# Minibinder design against an Acinetobacter indicus methyltransferase

The binder covered a beta strand and the neighbouring helices and loops of its target, the methyltransferase type 11 domain-containing protein from Acinetobacter indicus. The 85-residue starting design paired its fourth strand with that target strand and rested its helix against a target helix. All structures and outcomes came from computation, not from experiment.

Target sequence: MLYKFYQQHIFPHLLNQVMQTPSLMDLRRELLLPIEGEVLEIGFGTGLNLPFYQNVDVVYALEPNLEIFQLAETRIRDSAILVEHLAGKAKQLDFADNRLDHVVSTWTLCSVQQIEQCLAEIYRVLKPGGCLHLVEHVLHPENLYNELLGAKSTEFP

Starting sequence, the first working design: MTESVARDSDGTVHIRVRAADDGDDDEVEVVIVARMRRGLLVLVVRRGPPDEPPPPDEDDGDSEVVRRARRAARAIVRALRRARR

Variant 1 changed binder arginine 16 to valine, glutamate 29 to aspartate and arginine 71 to alanine. By the model's reckoning, it bound about as well as the working design, which was retained. None of these positions did more than graze the target, before or after.

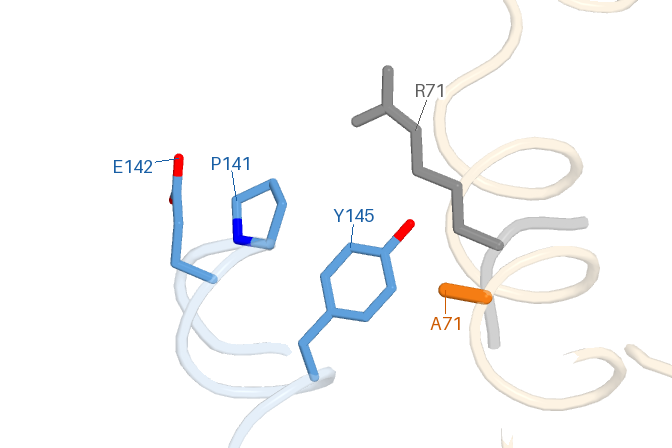
Arginine 71 to alanine near target Pro141 and Tyr145, with the old side chain gray, the new one orange and target residues blue. These views use one predicted model apiece and draw its polar contacts as dashes; the text goes by what most predictions agree on, which may be fewer bonds.

Variant 2 changed glutamate 29 to aspartate, valine 45 to isoleucine and arginine 47 to lysine, with little predicted consequence for complex formation, and was set aside. Lys47 preserved arginine's charge and its hydrogen bonds to target Asn98 and the backbone of Tyr123 and Leu126. Ile45 added contact with target Leu134.

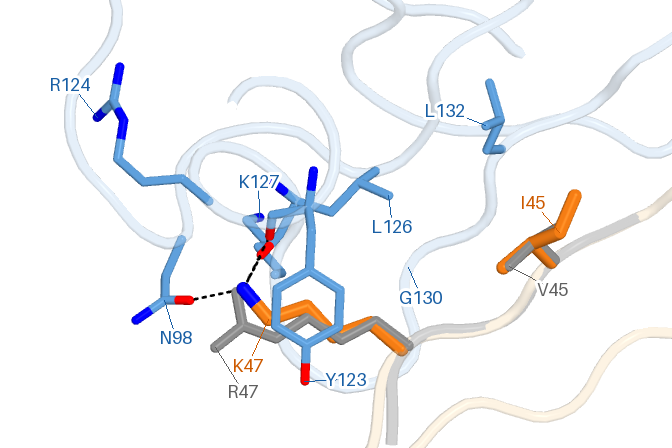
Arginine 47 to lysine and valine 45 to isoleucine, with target Asn98, Tyr123, Leu126 and Leu132.

Variant 3 changed glutamate 27 to isoleucine, arginine 35 to tyrosine, and arginines 46 and 68 to lysine. Once these were introduced, the modelled interaction persisted largely unaltered, and the working design stood. Position 35 lost its salt bridge to target Glu30, perhaps offset by Lys68 hydrogen bonding to the target's Val138 backbone and Arg38 pairing with target Asp26.

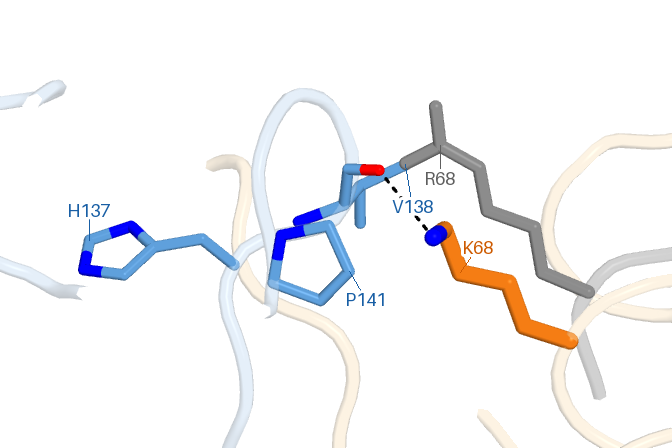
Arginine 68 to lysine, with target His137, Val138 and Pro141.

Variant 4 changed serine 9 to alanine, valine 45 to isoleucine and arginine 82 to proline. Incorporating these was predicted to leave affinity much the same, and they were not kept. Ile45 held target Leu132 as valine had, while Ala9 and Pro82 made no lasting target contact.

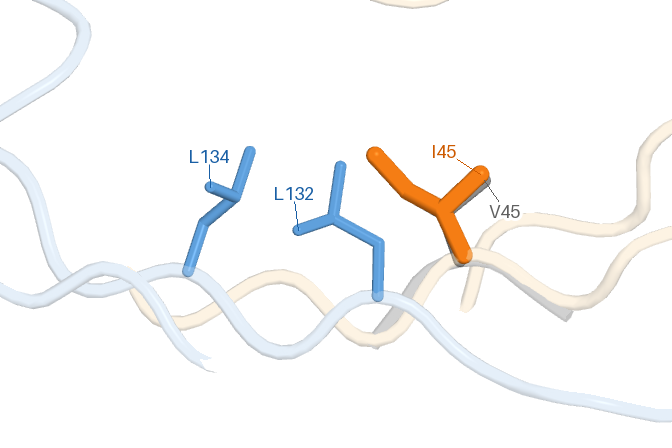
Valine 45 to isoleucine beside target Leu132 and Leu134.

Variant 5 changed valine 28 to isoleucine, leucine 40 to asparagine, valine 42 to isoleucine and arginine 82 to alanine. The set was favorable for predicted binding and became the working design. Leu40 had only rested against target Trp107 and His137, whereas Asn40 hydrogen bonded to both. Asn40 and Ile42 also settled against target Leu27, and Gly39 and Arg68 bonded to the target's Val138 backbone. A small amide plausibly suited the nitrogen-bearing rings, though its effect was not isolated.

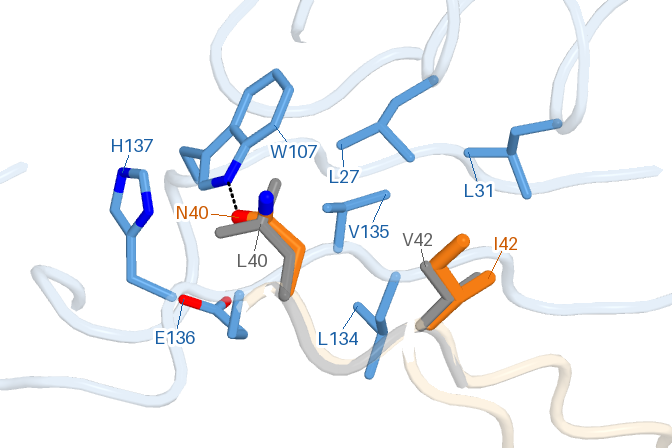
Leucine 40 to asparagine and valine 42 to isoleucine, with target Leu27, Trp107 and His137.

Variant 6 changed leucine 41 to serine, valine 44 to threonine and arginine 47 to glutamate. With these made, predicted affinity fell sharply, and the variant was dropped. Ser41 and Thr44 kept the existing contacts, but Glu47 lost all of arginine's and the binder shifted. The target backbone carbonyls that accepted arginine's hydrogen bonds probably repelled a carboxylate.

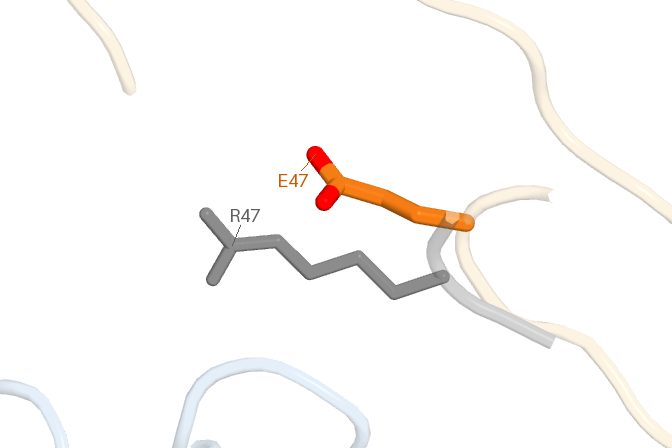
Arginine 47 to glutamate, with the old binder laid onto the new pose.

Variant 7 changed arginine 46 to threonine and alanine 79 to histidine. The model judged it a weaker binder than the working design, and it was discarded. His79 reached more of the target and hydrogen bonded to its Glu116. However, binder positions 46 and 68 lost their bonds to the target backbone at Gly129 and Val138, which may have outweighed that gain.

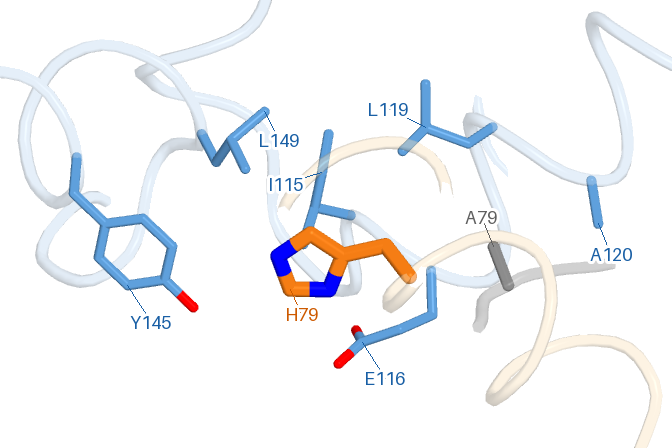
Alanine 79 to histidine among target Ile115, Glu116, Leu119 and Leu149.

Variant 8 changed glutamate 29 to arginine, arginine 37 to phenylalanine and leucine 41 to arginine. The computed consequence for complex formation was a loss, so none was kept. Arg41 gained a salt bridge to target Glu136, but those from position 37 to target Glu30 and from Arg78 to target Glu116 disappeared, apparently a poor trade.

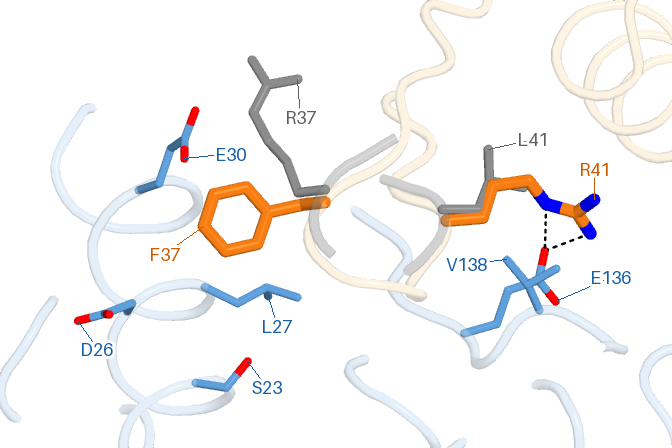
Leucine 41 to arginine and arginine 37 to phenylalanine, with target Leu27, Glu30 and Glu136.

Variant 9 changed aspartate 25 to histidine, valine 45 to isoleucine and alanine 75 to isoleucine. Once these were introduced, the predicted interaction strengthened, and all were carried forward. The contacts did not explain why: His25 had no stable partner, Ile45 matched valine's contacts, and Ile75 only brushed target Glu116 and Leu119.

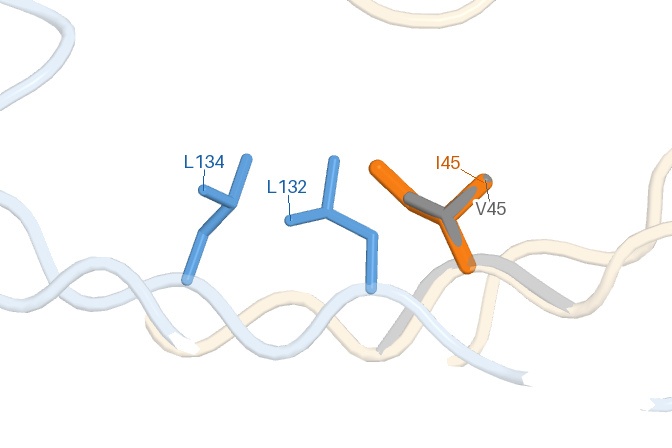
Valine 45 to isoleucine, with target Leu132 and Leu134.

Variant 10 changed arginine 47 to lysine and isoleucine 76 to methionine. Incorporating both boosted predicted affinity, giving a new working design. Lys47 kept arginine's network and added a hydrogen bond to the target's Arg124 backbone. Ile76 had skimmed target Leu119, whereas the longer, flexible Met76 lay against both Leu119 and Tyr123. The tie in variant 2, which included Lys47, suggested a role for methionine without proving it.

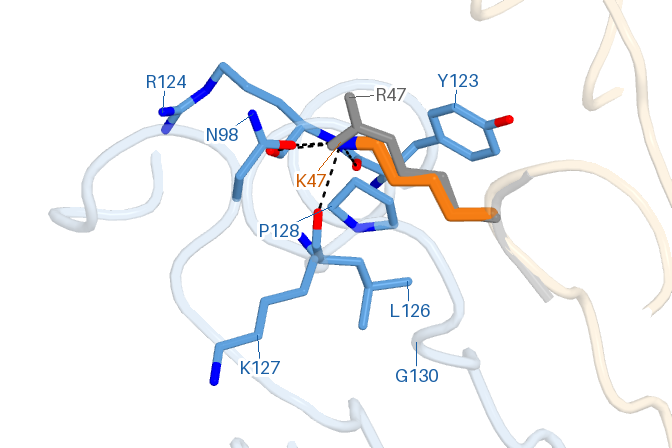
Arginine 47 to lysine, with target Asn98, Tyr123, Arg124 and Leu126.

Variant 11 changed asparagine 40 to glutamine, leucine 43 to lysine, arginine 68 to aspartate and arginine 78 to glutamate. The set was highly unfavorable for modelled binding and was rejected. The binder docked differently, and all four positions lost their contacts. Placing a charge against the target's hydrophobic Leu134, or an acid opposite its Glu116, could have contributed.

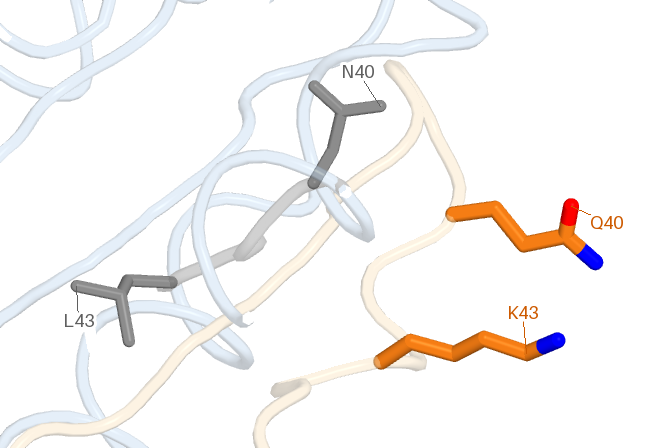
Asparagine 40 to glutamine and leucine 43 to lysine, with the old binder laid onto the new pose.

Variant 12 changed arginine 38 to leucine, and valine 44, lysine 47 and alanine 83 to glutamine. With these made, expected affinity dropped steeply, and the working design stood. Gln47 held only target Tyr123, losing the bonds to Asn98 and the backbone pairing with Gly129 and Gly130. New contacts at the other substituted positions seemingly could not replace that anchor.

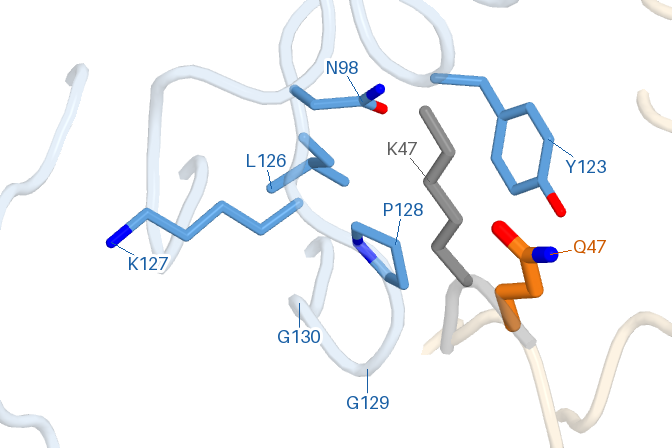
Lysine 47 to glutamine, with target Asn98, Tyr123, Gly129 and Gly130.

Variant 13 changed arginine 37 to glutamate and methionine 76 to valine. By the model's estimate it bound more weakly than the working design, and it was not kept. Glu37 brought a like charge close to target Glu30, which lost its salt bridges to both positions 35 and 37. The shorter Val76 scarcely reached target Leu119. Either substitution could have been responsible.

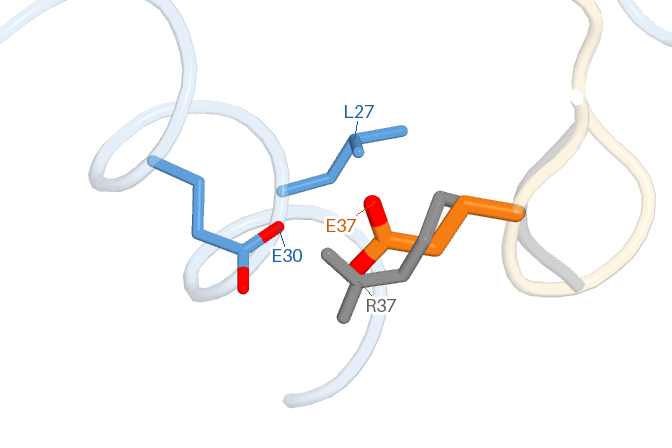
Arginine 37 to glutamate beside target Leu27 and Glu30.

Variant 14 changed arginine 37 to glutamate, leucine 43 to isoleucine, and lysine 47 and methionine 76 to tyrosine. The predicted consequence for complex formation was a large loss, and the set was discarded. Ile43 and Tyr76 still packed against the target, but both salt bridges to its Glu30 vanished again. Tyr47 kept the backbone pairing yet lacked lysine's side-chain hydrogen bonds, which probably deepened the loss.

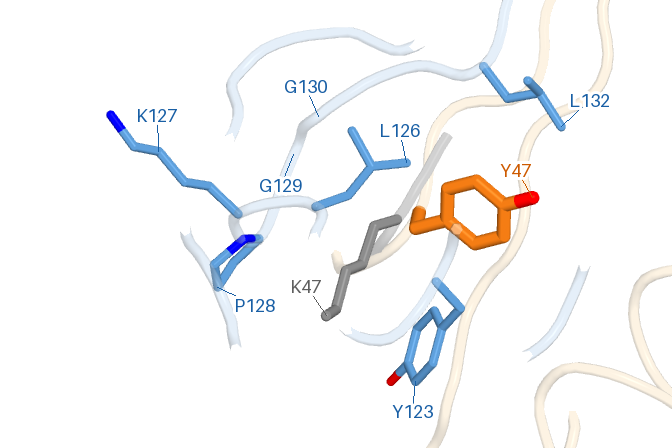
Lysine 47 to tyrosine, with target Tyr123, Leu126 and Pro128.

Variant 15 changed arginine 71 to phenylalanine and isoleucine 75 to histidine. Once these were introduced, the computed interaction weakened, so neither was kept. Position 71 still had no stable contact and His75 gained a hydrogen bond to target Glu116, leaving the decline unexplained.

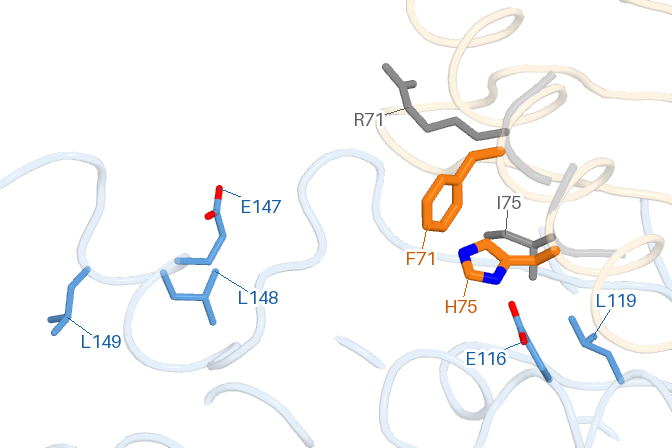
Isoleucine 75 to histidine and arginine 71 to phenylalanine, with target Glu116, Leu119 and Leu149.

Variant 16 changed asparagine 40 to tyrosine and isoleucine 45 to leucine. Incorporating them reduced predicted affinity, and they were dropped. Tyr40 reached target Leu24 but gave up the hydrogen bonds to Trp107 and His137. Leu45 stayed backbone-paired with target Leu132 but no longer packed against it. Both losses may have mattered.

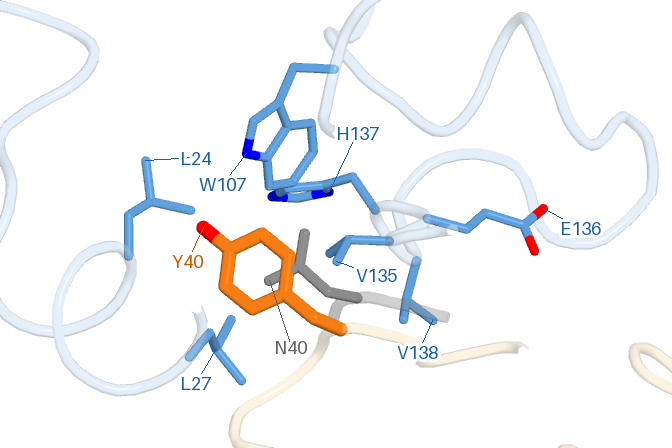
Asparagine 40 to tyrosine, with target Leu24, Trp107 and His137.

The best design overall was variant 10, which also carried the substitutions of variants 5 and 9 and was predicted to bind far better than the start.

Final sequence: MTESVARDSDGTVHIRVRAADDGDHDEIEVVIVARMRRGNLILVIRKGPPDEPPPPDEDDGDSEVVRRARRAARIMVRALRAARR

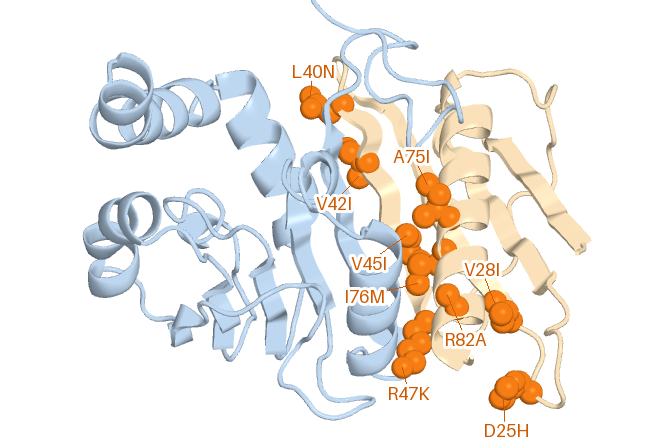
The final complex, with the target pale blue, the binder pale orange and side chains that differ from the start as orange spheres.

The predictions favored a binder whose residues 39 to 47 paired with the target backbone from Val138 to Gly129. At one end, position 47 called for lysine or arginine, donating hydrogen bonds to target Asn98 and nearby carbonyls. At the other, the best designs set Asn40 against target Trp107 and His137, with aliphatic side chains at binder positions 42 to 45 in between. On the flanks, they placed Arg35 and Arg37 opposite target Glu30, Arg78 opposite target Glu116, and the flexible, hydrophobic Met76 against target Leu119 and Tyr123.

The predictions disfavored variants with an acidic or neutral residue at binder position 47, acids facing the target's Glu30 or Glu116, lysine at 43, or glutamine or tyrosine at 40. Extra contacts from histidine at 75 or 79 did not come with better modelled binding. Because substitutions always came in groups, each of these preferences remained an inference.